Designing a nanobody against a Paramecium OTU domain-containing protein

The target, an OTU domain-containing protein from Paramecium: MIDVKGDGNCLFRCVALALQGTQNTHHDFRLMCANIIQENQTLFKDKIHQGMLKQYDPQKDVFQQYVQQVQNGQIMGGLIELQALSLGLNVEFNVEGIGNKLLDIGLSHNPKKQIELCRIKNDKYKDGHYMFKKIHKIKKKK

The starting nanobody, numbered sequentially along its chain: QVQLQESGGGLVQAGGSLRLSCAASGSLIMGLSVGWYRQAPGKQREFVAISRVLRIEYAGSVKGRFTISRDNAKNTVYLQMNSLEPEDTAVYYCNVRLGRDSYWGQGTQVTVSA

Structure prediction before any mutation:
């Protein structure tokens, strides 16, 4: 299990570490995520609502504000972002909680790899924190 | 903040082939929409091809003759142009979309002689 910097980018740092062996490219995966959400509104628009925004401008579209706030780092990343990255990277995410169950997360129809993450939530990480476990190939059946 | 450098243009006879390259720096293109546009003298810039994250699209006039591709390891986008026609003569521009922002190269000239 490998910890990453706890700076609100931890999900994207885990993805960068899994795929490129470094946390340094995390911003590129954040931009990919935002771009996928933007380009696939029919998949994401009904999952996004005003309460998910860090800053709300009532004169602007909620969906466009969400995409912008993911892109600029205001939104840390969660289920929607994992789903977007699953599509763009052709991967499945397996997320282990604190002492609980595994959650399989993905929108890819035929993922080639699985990225295993651990999510913790405690007094230090009240909004959650992601850590990288491992990445491996998925057996060839869907 | 994304910088683009096109290359591979030149003079070619009709029926020939060229491969354009667009090297990107400042950001990885892996998660971005990358494309090619062209502008003939006295005309508006027109769409040629785009590689979105999940799909590839071509202008009808080049479909079947041109192929867009990318090499994420080299952070580079390519346009393979086959069966070139004089009507393909233009300055070709690389384009990268970064969220809602758009970045352009300086262009490379392609000239197809009859």
């Amino acid at each position: 299990m490998i910890d990453v910097k706890g700076d609100g980018n931890c999900l994207f740092r885990c993805v960068a570490l899994a795929l490129q062996g470094t946390q340094n490219t995390h911003h590129d995966f954040r931009l990919m995520c935002a771009n996928i959400i933007q380009e696939n509104q029919t998949l994401f628009k009904d999952k996004i609502h005003q309460g998910m925004l860090k800053q709300y401008d009532p004169q602007k579209d909620v969906f466009q504000q969400y995409v912008q706030q993911v892109q600029n780092g205001q939104i840390m990343g969660g289920l929607i972002e994992l789903q977007a990255l699953s599509l763009g990277l052709n991967v499945e995410f397996n997320v282990e909680g604190i002492g609980n169950k595994l959650l399989d997360i993905g929108l890819s129809h035929n993922p080639k790899k699985q990225i295993e993450l651990c999510r913790i939530k405690n007094d230090k990480y009240k909004d959650g924190h992601y850590m990288f476990k491992k990445i491996h190939k998925i057996k060839k059946k869907k | 903040q994304v910088q683009l450098q096109e290359s591979g243009g030149g003079l070619v006879q009709a029926g020939g082939s060229l491969r354009l390259s667009c090297a990107a720096s400042g950001s990885l293109i892996m998660g971005l929409s990358v494309g090619w546009y062209r502008q003939a003298p006295g005309k508006q810039r027109e769409f040629v091809a785009i590689s979105r994250v999940l799909r590839i699209e071509y202008a009808g006039s080049v479909k079947g003759r041109f192929t867009i591709s990318r090499d994420n390891a080299k952070n580079t986008v390519y346009l393979q142009m086959n069966s070139l026609e004089p009507e393909d003569t233009a300055v070709y521009y690389c384009n990268v979309r970064l969220g809602r922002d758009s970045y352009w190269g300086q262009g490379t000239q392609v000239t197809v002689s009859a």

Every structure and binding change described here came from a prediction, and none was measured.

Round 1. Arg52→His + Leu54→Thr changed CDR2, where Arg52 formed a salt bridge with the target's Glu39 and Leu54 rested against its Leu87. The variant was predicted to bind worse than the starting nanobody, which remained the running best. It could not be placed reliably on the target. Histidine is shorter than arginine and mostly uncharged, and threonine offers less hydrophobic surface than leucine, so either contact may have suffered.

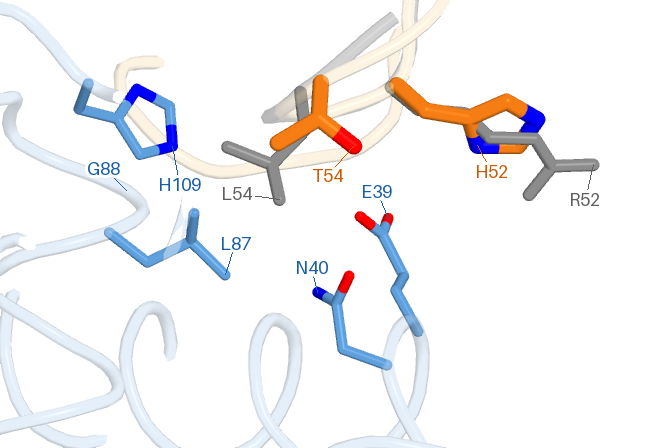
Arg52→His + Leu54→Thr near the target's Glu39 and Leu87, with old side chains in gray, new ones in orange and target residues in blue. Only one of the repeated predictions is pictured each time, with dashes for its possible hydrogen bonds; the description keeps to bonds found in a majority of the models.

Round 2. Met30→Glu + Arg100→Thr replaced a CDR1 methionine lying against the target's Phe29 and a CDR3 arginine that only grazed its Gln64 and Gln71. Predicted binding was reduced, and the pair was dropped. No dependable pose emerged. A negative charge is a poor partner for a phenylalanine ring and might also have been repelled by the target's neighbouring Asp28, though the two substitutions could not be judged separately.

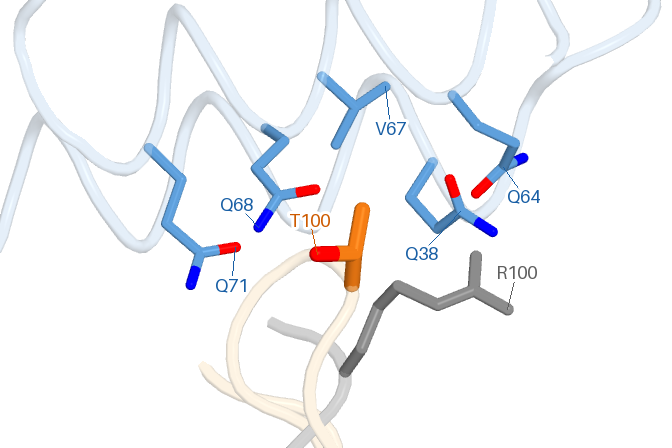
Arg100→Thr beside the target's Gln64, Val67, Gln68 and Gln71.

Round 3. In Ser27→Arg + Leu54→Gly, the outgoing CDR1 serine had hydrogen-bonded to the target's Asp28, and the leucine had contacted its Leu87. The calculation disfavored the pair and left the binding arrangement uncertain. Arginine can pair with aspartate in principle, but glycine has no side chain to set against Leu87, and that loss may have outweighed any attraction.

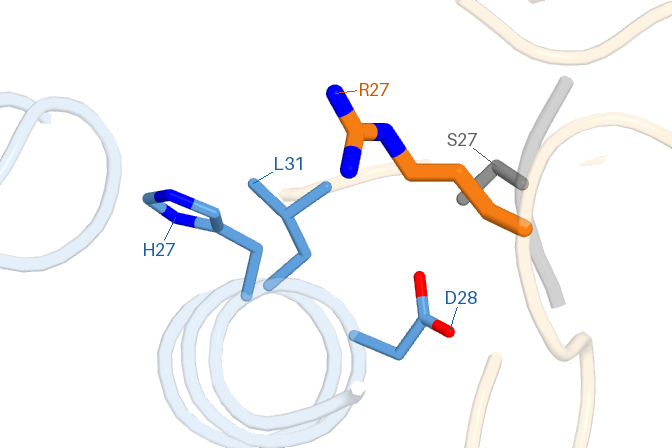
Ser27→Arg with the target's His27, Asp28 and Leu31.

Round 4. Val53→Ala + Arg55→Phe altered a CDR2 valine nestled against the target's Ile36 and an arginine at the fringe of its Glu39 and Asn40. This was a poorer predicted binder than the start, with no trustworthy pose. Alanine probably covered Ile36 less well, while phenylalanine brought a nonpolar ring to neighbours better served by a hydrogen-bond donor.

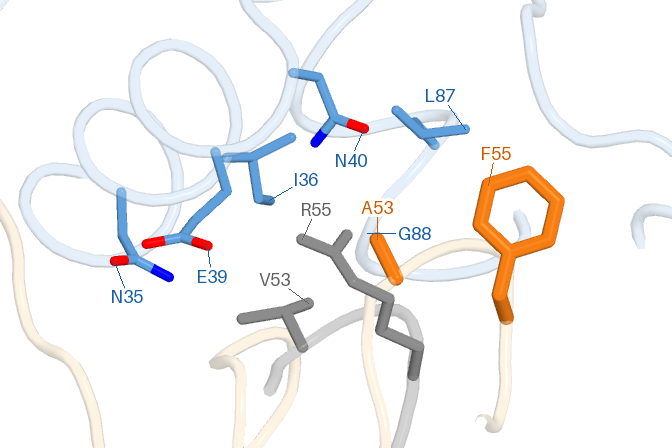
Val53→Ala + Arg55→Phe around the target's Ile36, Glu39 and Asn40.

Round 5. Gly31→Ile + Val53→Ile enlarged two binder residues: the CDR1 glycine whose backbone bonded to the target's Asn35, and the valine on its Ile36. The pair was predicted to weaken binding and was discarded. The model found no convincing placement. Where a backbone approaches the target closely there may be little room for a branched side chain, and the extra carbon at binder position 53 could have added to the crowding.

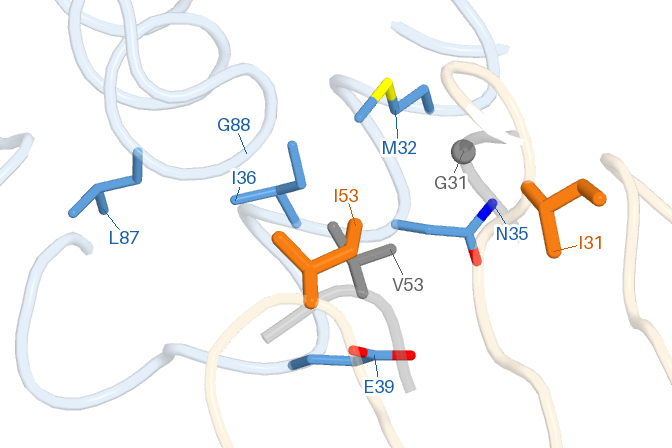
Gly31→Ile + Val53→Ile near the target's Met32, Asn35 and Ile36.

Round 6. Leu32→Asp + Gly99→Phe involved two lightly engaged binder residues, with Leu32 in CDR1 brushing the target's Leu31 and Asn35, and Gly99 in CDR3 just reaching its Gln71. The variant was predicted to bind worse, so the start was still the running best. Its pose was unresolved. A charge beside the target's leucine, or a large ring in the space of a glycine, could each have been hard to accommodate.

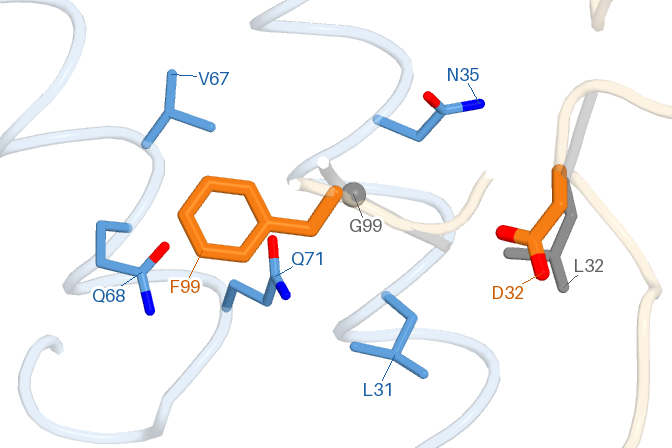
Leu32→Asp + Gly99→Phe laid onto the earlier design's pose, near the target's Leu31, Asn35 and Gln71.

Round 7. Leu28→Lys + Leu98→Ile exchanged two binder leucines. Leu28 in CDR1 leaned on the target's Asp28 and bonded to it through the backbone, while Leu98 in CDR3 sat on the target's Leu31. Predicted binding was greatly improved, and this became the running best. Lys28 still lay against Asp28, although the backbone bond and the bond from the binder's Ser27 were gone. Ile98 kept Leu31 and also reached the target's Gln71. Elsewhere, the binder's Leu32 settled onto Leu31, its Arg55 bonded to Asn40, and its Arg97 backbone bonded to Asn35. Lysine's charge plausibly suited the aspartate, and isoleucine's earlier branch may have seated CDR3 more snugly, but the gain belonged to the pair.

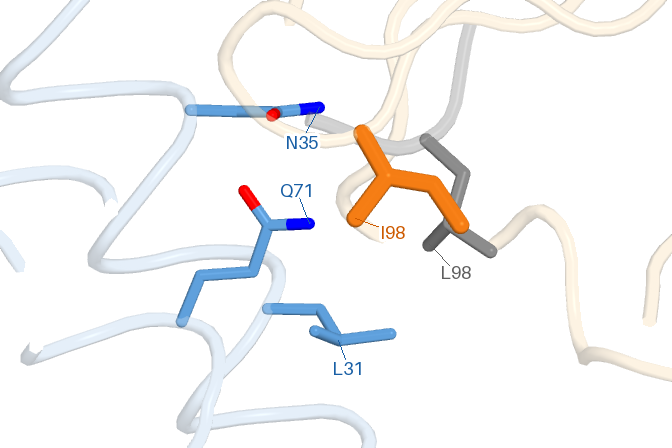
Leu98→Ile among the target's Leu31, Asn35 and Gln71.

Round 8. Leu54→Met + Arg97→Pro changed the binder's contact with the target's Leu87 and the CDR3 residue whose backbone bonded to its Asn35. The calculation strongly disfavored this variant against the new running best, and gave it no reliable pose. Proline lacks a backbone NH and restricts the shape of a loop, so it may have disrupted the approach to Asn35. Methionine stayed hydrophobic but might have fitted Leu87 less well.

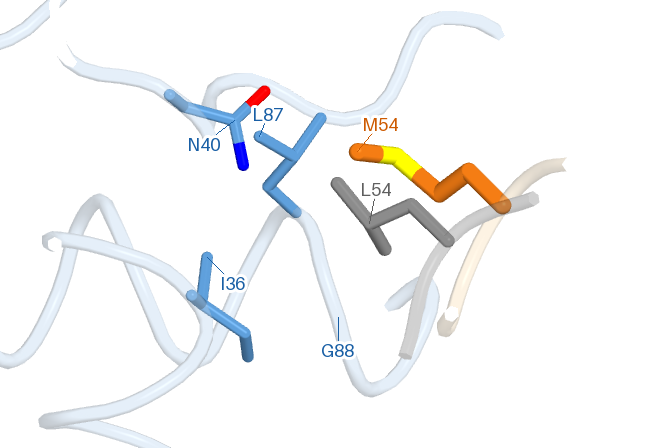
Leu54→Met near the target's Ile36, Asn40 and Leu87.

Round 9. Gly31→Val + Gly99→Thr put branched side chains on two binder glycines, each of which made a backbone hydrogen bond to the target's Asn35. The result was a much poorer predicted binder and was set aside. Its position on the target was uncertain. As in rounds 5 and 6, these sites may have lacked the room, or needed backbone angles that glycine adopts most easily.

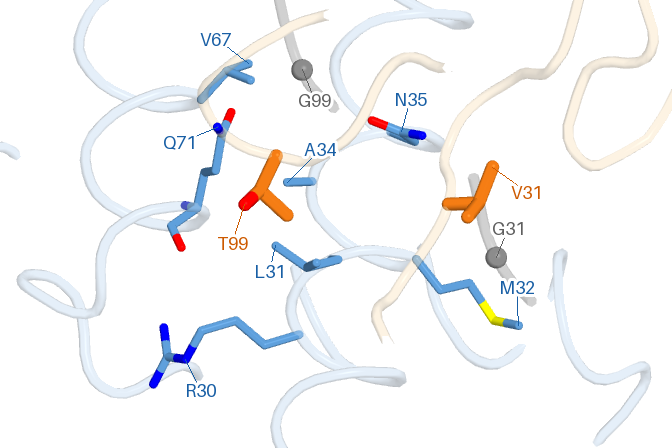
Gly31→Val + Gly99→Thr laid onto the earlier design's pose, with the target's Leu31, Ala34, Asn35 and Gln71.

Round 10. Arg97→Gln + Arg100→Thr removed two positive charges from CDR3. Arg97 used its backbone to bond to the target's Asn35, and Arg100 both touched and hydrogen-bonded to its Gln64. The pair was predicted to strengthen binding greatly and was carried forward. Gln97 preserved the Asn35 bond, while Thr100 fitted against Gln64, Val67 and Gln68 and bonded to Gln71 through backbone and side chain. The binder's Lys28 now formed a salt bridge with the target's Asp28, and Val53 gained a backbone bond to Glu39, although Gly31 lost its Asn35 bond and Ile98 no longer packed against Gln71. Threonine, with a methyl and a hydroxyl on a compact frame, seemed well matched to a helix bearing valine and glutamines. It had also appeared in the disfavored round 2, so any benefit apparently depended on the surrounding sequence.

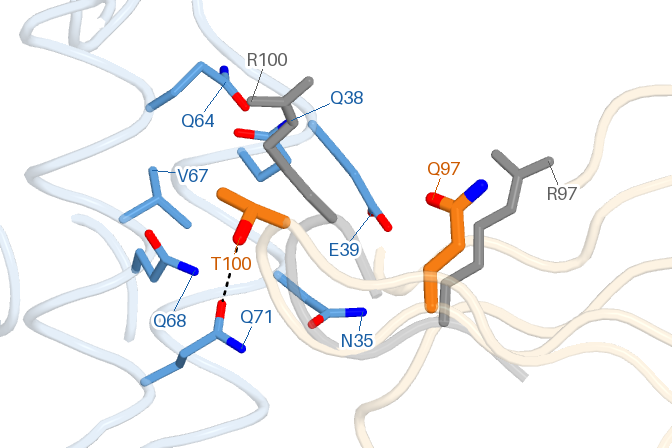
Arg97→Gln + Arg100→Thr with the target's Asn35, Gln64, Val67, Gln68 and Gln71.

Round 11. Lys28→Leu + Thr100→Leu replaced the binder's salt-bridge partner for Asp28 and the threonine lodged along the target's Gln64 to Gln71 stretch. The variant was predicted to bind far worse and was not kept. Leu28 still touched the aspartate but could not pair with its charge, and Leu100 made no lasting contact. The binder's Arg52 regained its salt bridge to Glu39, while Arg55 let go of the Glu39 backbone and Asn40. Leucine's extra bulk and missing hydroxyl probably made it a poor stand-in for threonine.

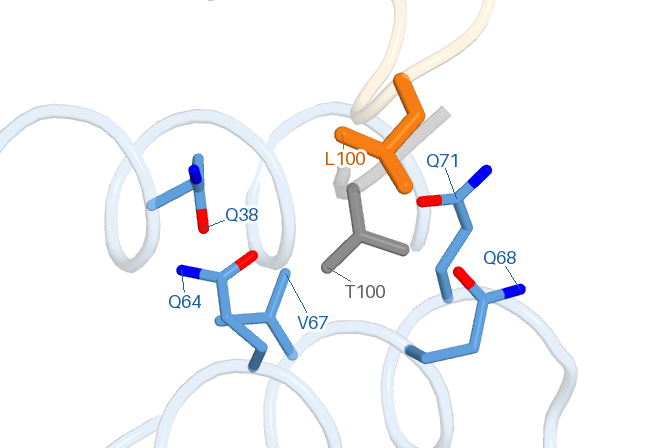
Thr100→Leu near the target's Gln64, Val67, Gln68 and Gln71.

Round 12. Leu54→Ala + Ile98→Leu altered the binder's leucine on the target's Leu87, along with the isoleucine that covered its Leu31 and made a backbone bond to its Gln71. Predicted binding fell sharply, leaving the running best in place. Ala54 had no persistent contact, Leu98 kept Leu31 but not the Gln71 bond, and the binder's Arg55 again lost Glu39 and Asn40. Alanine was probably too short to reach Leu87, which may have loosened the neighbouring part of CDR2.

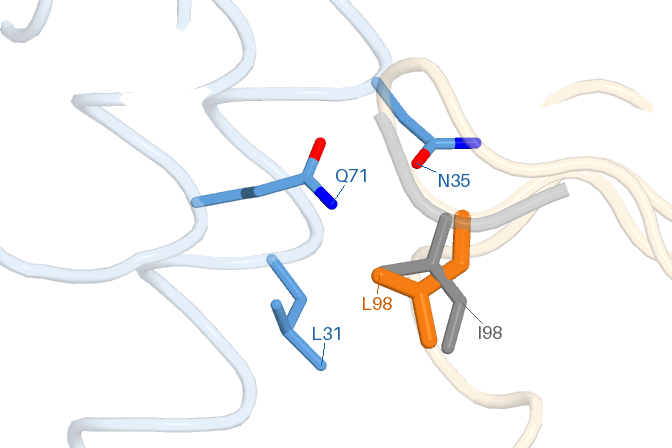
Ile98→Leu beside the target's Leu31, Asn35 and Gln71.

Round 13. Leu32→Ser + Leu54→Val shortened the binder leucines that lay on the target's Leu31 and Leu87, respectively. The calculation disfavored them by a wide margin, and neither was retained. Val54 still met Leu87, but Ser32 only skimmed Asn35. The binder's Gly31 recovered its backbone bond to Asn35 as Gln97 lost its own, and Thr100 no longer pressed against Gln64. Less hydrophobic cover over the target's Leu31 was a plausible cause, though valine may have contributed.

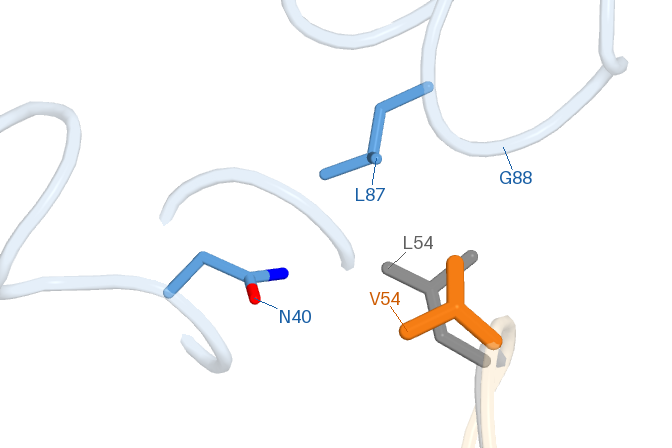
Leu54→Val with the target's Asn40, Leu87 and Gly88.

Round 14. Lys28→Tyr + Ile98→Thr changed the binder residues paired with the target's Asp28 and with its Leu31 and Gln71. This was a far poorer predicted binder than the running best. Tyr28 lay against Asp28 without a salt bridge, and Thr98 held the backbone bond to Gln71 but lost Leu31. In CDR2, Val53 and Arg55 gave up their hydrogen bonds. New contacts from the binder's Met30, Gly31 and Arg52, to the target's Met32, Asn35 and Glu39 respectively, did not compensate. Threonine branches like isoleucine but is smaller and polar, which probably suited the target's leucine less well.

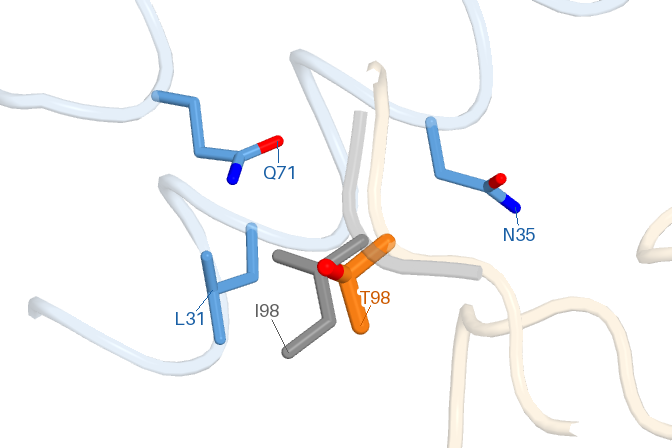
Ile98→Thr next to the target's Leu31, Asn35 and Gln71.

Round 15. Lys28→Asn + Met30→Gln put amides in CDR1, in place of the lysine bridging to the target's Asp28 and a methionine that by now only grazed its Gln20. Predicted binding was essentially unchanged, and the running best stayed as it was. Asn28 touched and hydrogen-bonded to Asp28, Gln30 found no stable partner, and Thr100 stopped packing against the target's Gln64. The salt bridge therefore seemed dispensable, at least in this combination, perhaps because a neutral hydrogen bond served about as well.

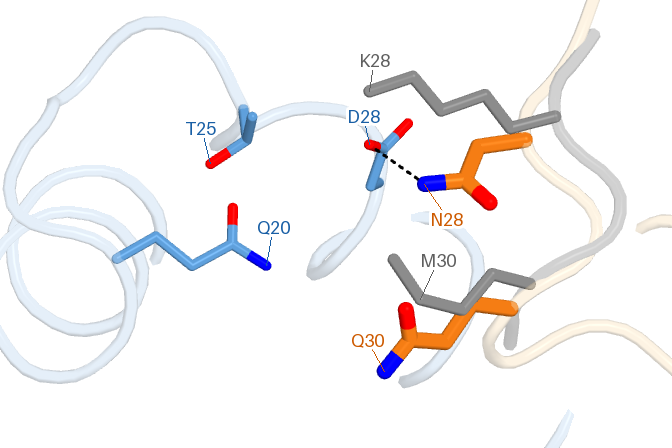
Lys28→Asn + Met30→Gln near the target's Gln20, Thr25 and Asp28.

Round 16. Val53→Met + Gly99→Asp replaced the binder's valine, which contacted the target's Ile36 and bonded through its backbone to Glu39, and the glycine bonded to Asn35. The pair was predicted to weaken binding severely and was rejected. No credible pose was found. Methionine may have been too long for the valine's niche, and aspartate brought both bulk and charge to a close backbone contact.

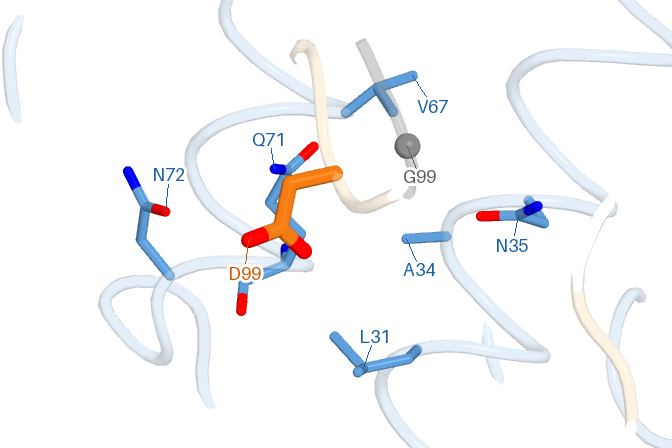
Gly99→Asp laid onto the earlier design's pose, near the target's Ala34, Asn35, Val67 and Gln71.

Round 17. Lys28→Leu + Thr100→Arg restored two starting residues, at the binder positions that engaged the target's Asp28 and its Gln64, Val67, Gln68 and Gln71. Predicted binding was greatly reduced, so the reversions were dropped. Leu28 lay against Asp28 with a backbone bond, and the binder's Gly31 bonded to Asn35 again, but Arg100 held no consistent contact. Because round 15 had tolerated losing the lysine, the missing threonine looked the likelier cause, although leucine at binder position 28 may have shared the blame.

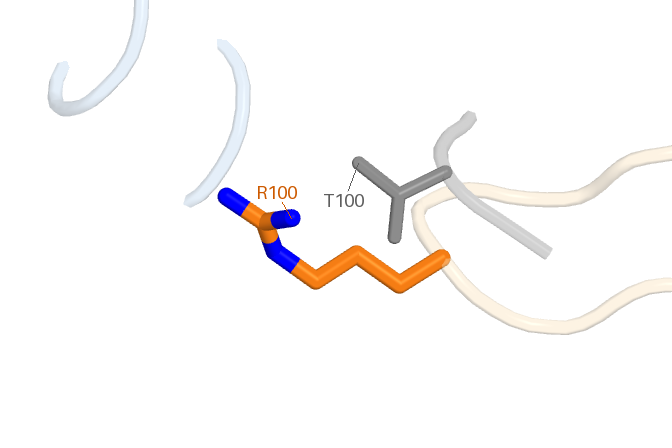
Thr100→Arg with the old binder laid onto the new pose, where no target residue was close enough to be drawn.

Round 18. Ser33→Glu + Gly99→Ile changed a CDR1 serine hydrogen-bonded to the target's Glu39 and the CDR3 glycine whose backbone met its Asn35. The variant was predicted to bind much worse and was not adopted. It could not be positioned with any certainty. Glutamate would be expected to repel Glu39, and isoleucine probably crowded binder position 99, as the other replacements there may have done.

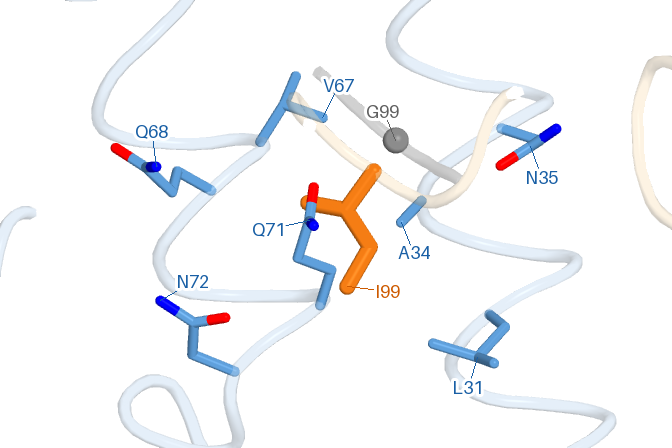
Gly99→Ile laid onto the earlier design's pose, with the target's Ala34, Asn35, Val67 and Gln71.

The best design overall came from round 10 and carried Leu28→Lys + Arg97→Gln + Leu98→Ile + Arg100→Thr. It was predicted to bind far better than the start, with a confidently modelled interface.

Its sequence: QVQLQESGGGLVQAGGSLRLSCAASGSKIMGLSVGWYRQAPGKQREFVAISRVLRIEYAGSVKGRFTISRDNAKNTVYLQMNSLEPEDTAVYYCNVQIGTDSYWGQGTQVTVSA

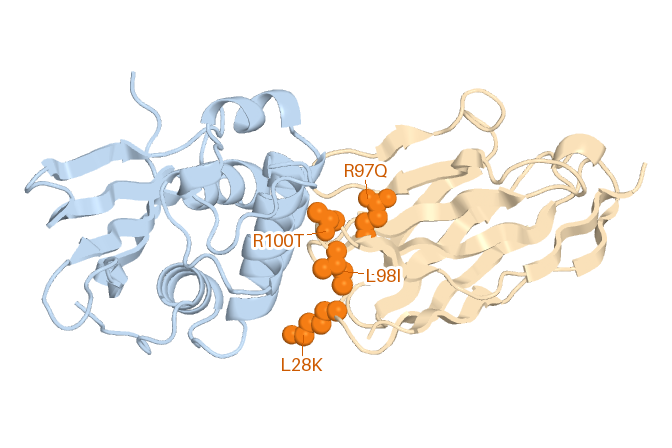
The final complex, with the target in pale blue, the binder in pale orange and the side chains that differ from the start as orange spheres.

What this target wanted, according to the predictions, was a close fit to a largely helical surface. They favored hydrophobic binder side chains on its hydrophobic residues: Leu32 and Ile98 on the target's Leu31, Val53 on Ile36, and Leu54 on Leu87. In CDR3 they favored the backbones of Gln97 and Gly99 against the target's Asn35, and a compact, polar Thr100 against Gln64, Val67, Gln68 and Gln71, with the binder's Asp101 and Ile98 backbone also bonding to Gln71. The target's acidic and polar sites were served by hydrogen-bond donors, with lysine or asparagine at binder position 28 for Asp28, Ser33 for Glu39, and Arg55 for the Glu39 backbone and Asn40, while Arg52 lay against Glu39.

The predictions disfavored variants that added side chains to the binder's Gly31 or Gly99, shrank its hydrophobic contacts or made them polar, enlarged Val53 or Thr100, put proline at position 97, or introduced acidic residues into CDR1. Every substitution was tested as part of a pair, so these preferences were inferred from patterns across the rounds.